# Antibody Fv Design Against a RidA Family Protein

The target is a RidA family protein from a Betaproteobacteria bacterium.

Target sequence: MRTIWKPHTPPHIYAPLSTYNHAIELPPGARILESSGQLPVWPDGSWPEGIAAQTELVWQNIVAILASAEMTVEHLVRVKTFLIQREHIAEYSRVRSTFLGDCRPASTLIMVSGFTRPEWFVEVEITAAKID

Starting Fv, numbered sequentially along each chain: VH: QVQLKESGPGLVAPSQSLSITCTVSGFPLREHYMSWIRQPPGKGLEWLGVILALGRTNYNSAFLSRLSISKDNSKSQVFLKMNSLQTDDTAIYYCVRSGFSGDYVWGAGTTVTVSS VL: DVLMTQTPLSLPVSLGDQASISCRSSQSLVQFDGEIFLEWYLQKPGQSPQLLIYKVSNRFSGVPDRFSGSGSGTDFTLKINRVEAEDLGLYYCFQELNGSYTFGGGTKLEIK

Predicted structure:
């Protein structure tokens, strides 16, 4: 609820199909953080099995990146999610929701044909913003 | 075959702490969510908290200050700790595999009585 | 946390009657993926709760077709077309939203 951005919901286009905003406008002077795509990888280069653990790890990595910039998930503006399998959407969404709660960043979720490792099921990149 | 077995103290004095262990078998704990749910005598079901595959937790806000859930994936065990017990914490405590699309599995439950 | 208001608290019926139980949530239960994780349970005396309906309207395996679930957003209903003796007991709705879970207060289905 403590957001620095303004959502836009034009009345003549389709309503958001889930818990996100169509568009987010940032105020002047916002400090912007852009991330690379986060992989489900621990510092030693290993990864957990399964979509639930992989999504949990990806979001832990995102929280750590936000924290390094003195931000929280409440500062998220945009989240891009890349998945392999449609069957994973539900489990990804459940785990994501435990981190985001009521936050409604702009969101993209698409299926891709693969990542560089066949064991990886999920990759997520984010944009965040804060006024100091 | 999936099995969940709660093991707790039975009787606890007021102001003391509760510790319950849920031992699971038939599935890899590391890949699943586990919840704790309780039911006081003559009352409804009450969700306490969940622990995710890698150990992230989320708690019912009413219990946040005194509840801790943890697990040991290698021992297939999930732990509930609740501090500062009062008599209204008397209940049957269940561990539950929090599934998806109707795949929830409930333990038989363990009764905890909080009394002097 | 989401509040689930379940009505009625007690539902006296004759066998063969239709029964209807309502749950209302304090906010929309629509998840990020568009799903609604709303379940109905039956708890018979001395037993753990048994799943009847998941994701609003899907009957769990082995549940008779006289049970049906419906609803959207904040309002959900469980119907039993022709109540049988084995249907008597405590009914609960149960929801998941944003990693938090809430039971409704329960409905006792009992003989008039």

All structures and binding effects described here are inferred by computation, not observed in experiments.

## 1. VH R56T

VH R56, in CDR-H2, rests against target E56 and F99 and hydrogen-bonds to T98 (residues without a VH or VL label are the target's). The mutation R56T is predicted to stabilize the complex, and the mutant becomes the parent. Threonine gives up the T98 bonds, keeps a backbone bond to E56, and adds hydrogen bonds to E56 and Q60. Its short hydroxyl side chain probably suits these nearby polar groups better than a long, flexible arginine.

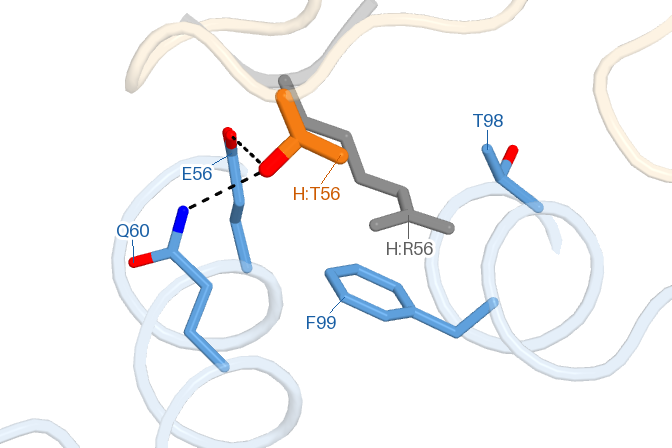
VH R56T beside E56, Q60, T98 and F99, with the old side chain gray, the new one orange and target residues blue. Here and below, any dashes link polar atoms that lie close in one sampled model; a bond that most other predictions lack is treated as absent in the text.

## 2. VH L54Q, N58D; VL Q27N, F32N

VH L54 sits among W42, P48, A53, E56 and L57, and VL F32 against Y20, S93, R96 and S107. VH N58 and VL Q27 only graze T98 and D102, respectively. Predicted binding is far weaker, with no reliable placement of the Fv. Making two well-packed hydrophobic residues polar is the likeliest cause.

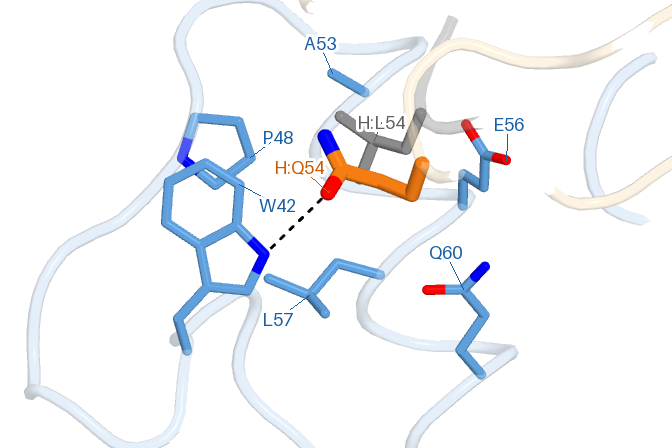
VH L54Q with W42, P48, A53, E56, L57 and Q60.

## 3. VL F32W, F37L

Both positions lie in CDR-L1, where VL F32 occupies the site by Y20 and VL F37 leans on R94. The pair is computed to be unfavorable. Tryptophan hydrogen-bonds to S18 and reaches I89 and L109 but leaves S93 and R96, while leucine loses R94. The larger ring may force the loop to sit differently.

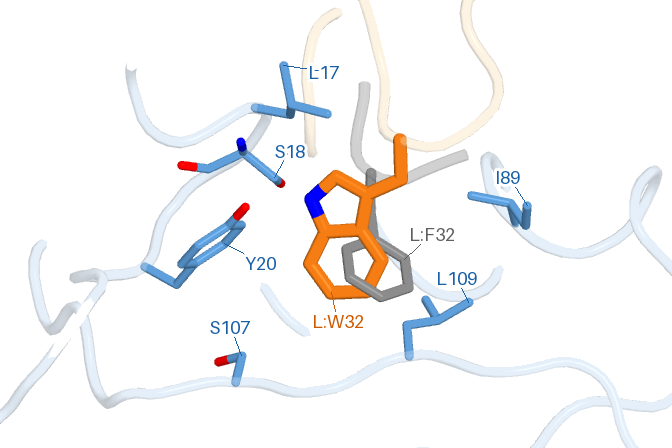
VL F32W near S18, Y20, I89, S107 and L109, with the parent superposed on the new pose.

## 4. VH G99D; VL N98R

VH G99 bonds to R94 through its backbone, and VL N98 hydrogen-bonds to G101 and D102. Together the mutations are predicted to destabilize the complex. Aspartate retains the backbone bond without forming a salt bridge. Arginine turns toward T19 and S97, bringing its positive charge close to R104, so repulsion may contribute.

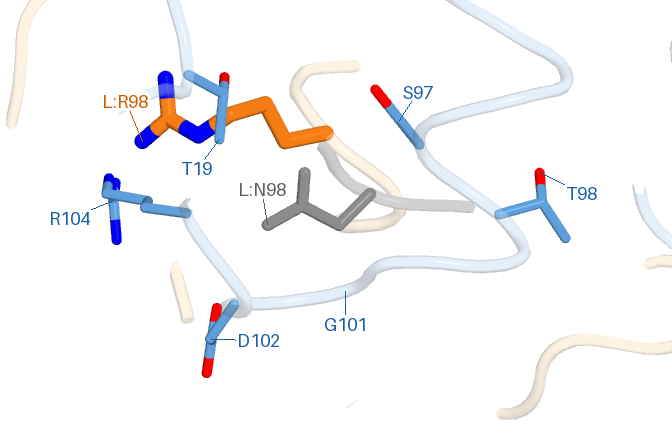
VL N98R with T19, S97, G101, D102 and R104.

## 5. VH L52R, G55H

VH L52 lies against E56 and T98, and the backbone of VH G55 bonds to E56. This mutant is computed to be strongly unfavorable, and its binding mode is unresolved. A charge at the packed leucine position, or a ring in place of glycine, could distort CDR-H2 around E56.

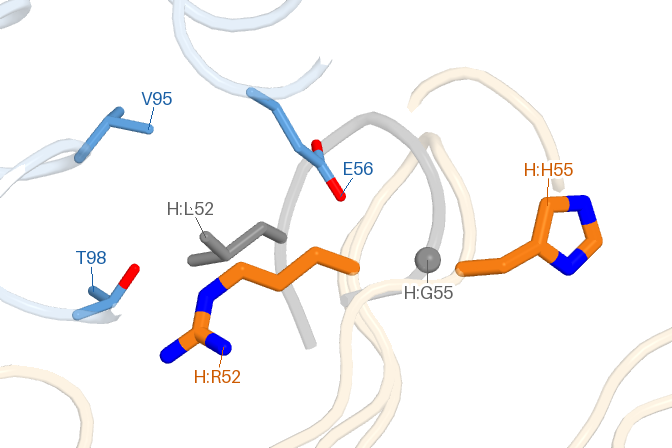
VH L52R and G55H near E56, V95 and T98.

## 6. VL E96Y, N98A

These mutations remove the salt bridge from VL E96 to R94 and the bonds from VL N98 to G101 and D102. Predicted binding is essentially unchanged, and the parent is kept. Tyrosine still lies against R94, and new hydrogen bonds from VL D1 to D102 and VL Q27 to R104 may offset the losses.

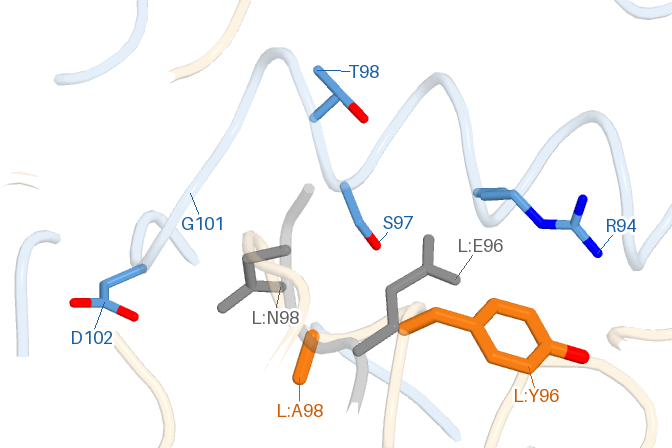
VL E96Y and N98A with R94, S97, G101 and D102.

## 7. VH A53W, L54Y

VH A53 touches target A53, VH L54 fills the patch by W42, and both backbones bond to E56. The double mutation is predicted to destabilize the complex severely, leaving no dependable pose. Adjacent aromatic rings are probably too bulky for this closely fitted loop.

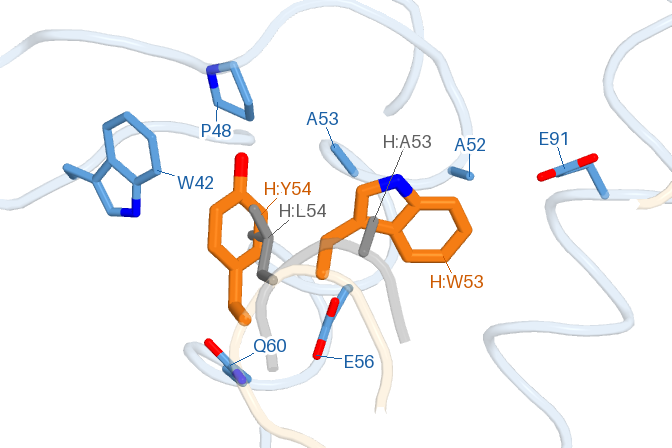
VH A53W and L54Y near W42, P48, A52, A53 and E56.

## 8. VL F37V

The ring of VL F37 rests on R94. Shortening it to valine is computed to be neutral and is not retained. Valine makes no persistent target contact, so the ring appears dispensable. This points to VL F32W as the likelier liability in mutant 3.

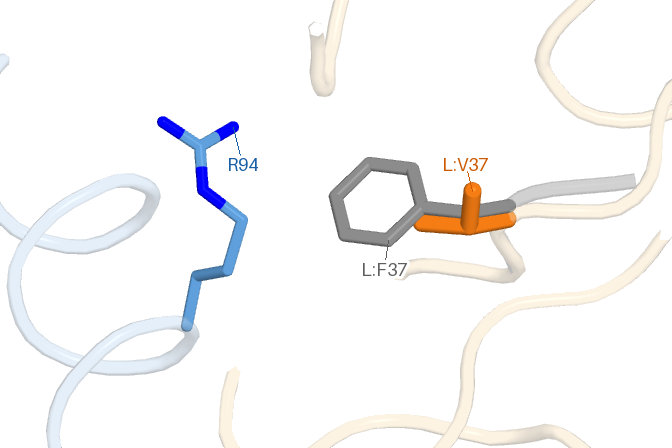
VL F37V beside R94.

## 9. VL Y101F

VL Y101, in CDR-L3, only brushes R94 in the parent. Removing its hydroxyl leaves predicted binding about the same, and the parent stands. Phenylalanine has no lasting contact with the target, suggesting that the hydroxyl contributes little.

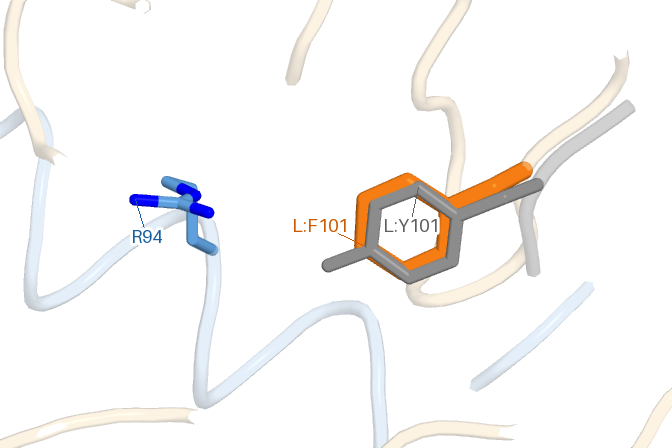
VL Y101F beside R94.

## 10. VH A53L; VL D33M

VH A53 faces target A53, and VL D33 lies against S93. Predicted binding is stronger, and both mutations pass into the parent. Leucine covers A52 as well as A53 and preserves the backbone bond to E56, whereas methionine just reaches I89. Added nonpolar contact is a plausible reason, although removing the aspartate charge may also help.

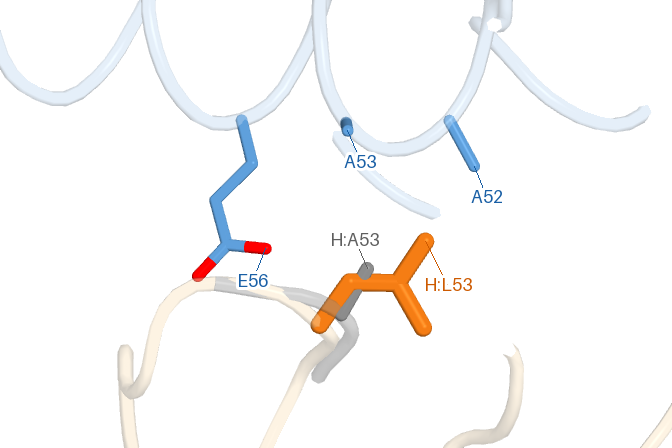
VH A53L with A52, A53 and E56.

## 11. VL Q31E, L97F, N98S, Y101R

In this parent, VL Q31 skims L17 and S18, VL N98 touches T19, VL Y101 grazes R94, and VL L97 has no stable contact. The combination is computed to be favorable and becomes the parent. VL E31 hydrogen-bonds to S97 and, through its backbone, to S18. VL F97 covers T19, VL S98 bonds to R104, and VL R101 bonds to T98. Marginal positions thus gain defined partners, probably explaining the result, though no single mutation can be credited.

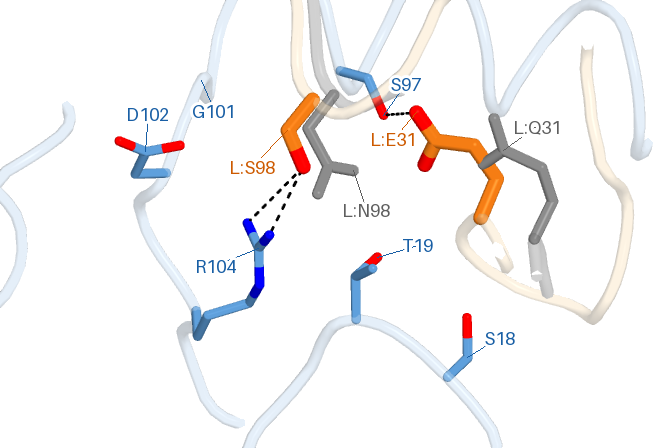
VL Q31E and N98S with S18, T19, S97, D102 and R104.

## 12. VH L53G; VL F32P

VH L53 covers A52 and A53. VL F32 contacts Y20, S93, R96, S107 and L109, with backbone bonds to S18 and S93. These mutations are predicted to destabilize the complex. Glycine keeps only its bond to E56, proline touches only L17, and VL E31 loses its hydrogen bonds. Reduced packing and proline's constrained backbone, which lacks an amide hydrogen, probably both matter.

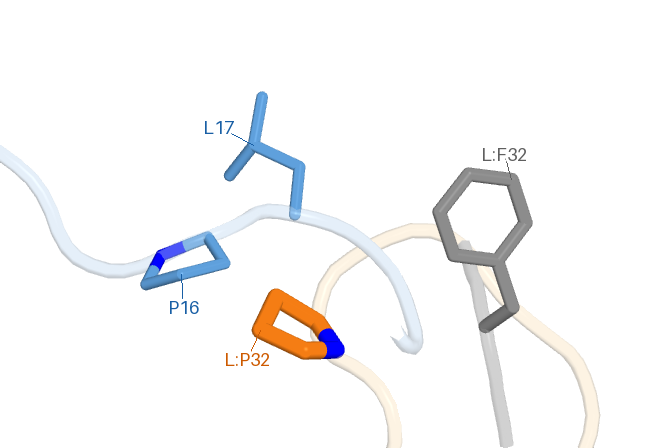
VL F32P near P16 and L17, with the parent superposed on the new pose.

## 13. VH Y33S; VL F37R, G99R, R101P

VH Y33 hydrogen-bonds to E91 and lies along R94, while VL F37 now just grazes A90. VL G99 forms a main-chain bond with S97, and VL R101 bonds to T98. Predicted binding is weaker. The new arginines reach R94 (VL R37) and T98 and G101 (VL R99), but serine loses E91, proline loses T98, and the VL E31 bonds disappear. The gains apparently fail to cover these losses.

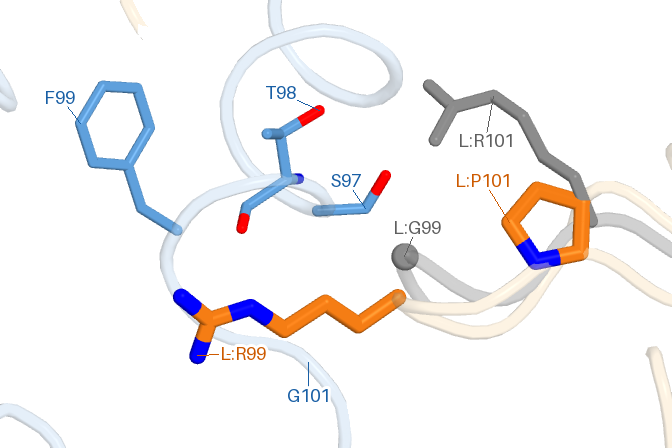
VL G99R and R101P with S97, T98, F99 and G101.

## 14. VH L52V, L53I, L54V; VL F32L

The three VH leucines surround E56 and extend to T98, A52 and W42, while VL F32 fills the site by Y20. The set is computed to be highly unfavorable, and no trustworthy pose emerges. Every replacement is hydrophobic, so shape is the probable issue: β-branched residues may strain CDR-H2, and leucine lacks phenylalanine's flat ring.

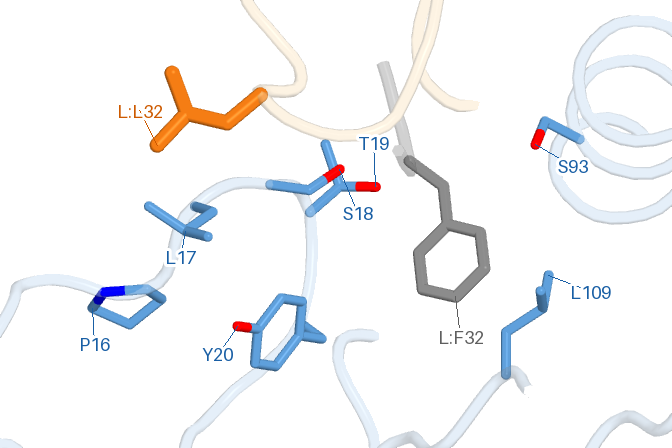
VL F32L near S18, Y20, S93 and L109, with the mutant superposed on the parent's pose.

## 15. VH L52N, G99K

VH L52 contacts E56 and T98, and VH G99 brings the CDR-H3 backbone up to R94. Predicted binding is much weaker, and the Fv cannot be placed with confidence. Asparagine sacrifices nonpolar surface, while lysine could crowd or repel R94. Either might be responsible.

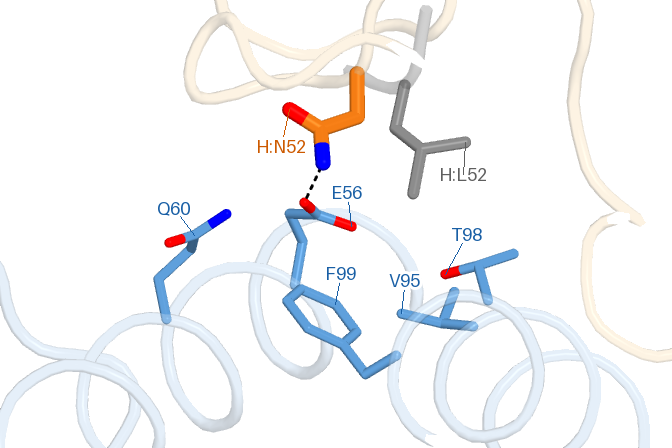
VH L52N with E56, Q60, V95, T98 and F99.

## 16. VL E31D, F32L, F37N, S98N

VL E31 bonds to S18 and S97, VL F32 nestles by Y20, VL F37 skims A90, and VL S98 bonds to R104. The mutant is computed to be unfavorable. Aspartate loses both bonds, leucine touches only S18, and VL N37 makes no steady contact. VL N98 trades R104 for T19 and G101. Shorter side chains at VL 31 and 32 probably loosen the hold of CDR-L1.

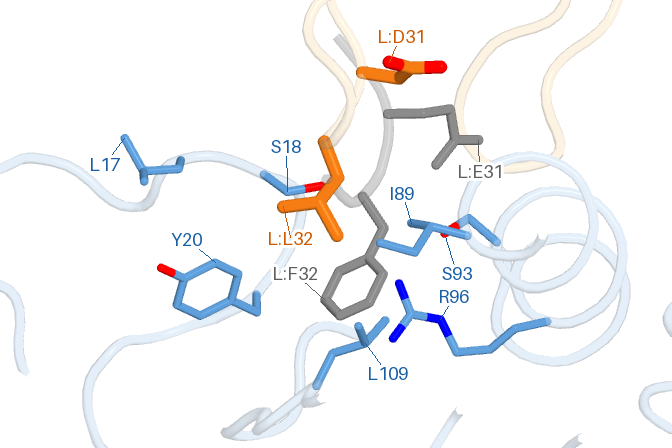
VL E31D and F32L with L17, S18, Y20, S93 and R96.

## What the predictions favor

The best design is mutant 11, which carries VH A53L and R56T with VL Q31E, D33M, L97F, N98S and Y101R. Its modelled interface is confident, and its predicted binding is far stronger than that of the starting Fv.

Final Fv: VH: QVQLKESGPGLVAPSQSLSITCTVSGFPLREHYMSWIRQPPGKGLEWLGVILLLGTTNYNSAFLSRLSISKDNSKSQVFLKMNSLQTDDTAIYYCVRSGFSGDYVWGAGTTVTVSS VL: DVLMTQTPLSLPVSLGDQASISCRSSQSLVEFMGEIFLEWYLQKPGQSPQLLIYKVSNRFSGVPDRFSGSGSGTDFTLKINRVEAEDLGLYYCFQEFSGSRTFGGGTKLEIK

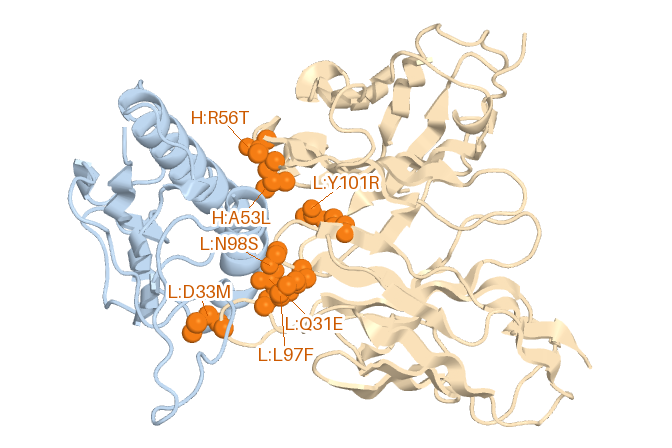
The final complex, with the target pale blue, the Fv pale orange and side chains that differ from the start as orange spheres.

The predictions favor a CDR-H2 that wraps target E56 in backbone hydrogen bonds. Leucines at VH 52–54 cover T98, A52, A53, W42 and L57, followed by glycine at VH 55 and a small hydroxyl residue, threonine, at VH 56. On the light chain, they favor phenylalanine at VL 32 against Y20, R96, S107 and L109.

Around these anchors, the favored design uses VH Y33, VH G99 and VL E96 to engage E91 and R94, and VL F97 to cover T19. It places hydrogen-bonding side chains at VL 31, 98 and 101 for S97, R104 and T98. VL 37 appears tolerant, and the VL E96 salt bridge may be replaceable.

The predictions discourage polar, aromatic or β-branched replacements for the CDR-H2 leucines, each of the substitutions tried at VL 32, and positive charge near R104. Because these warnings come from combined mutations, they identify sensitive regions more firmly than individual culprits.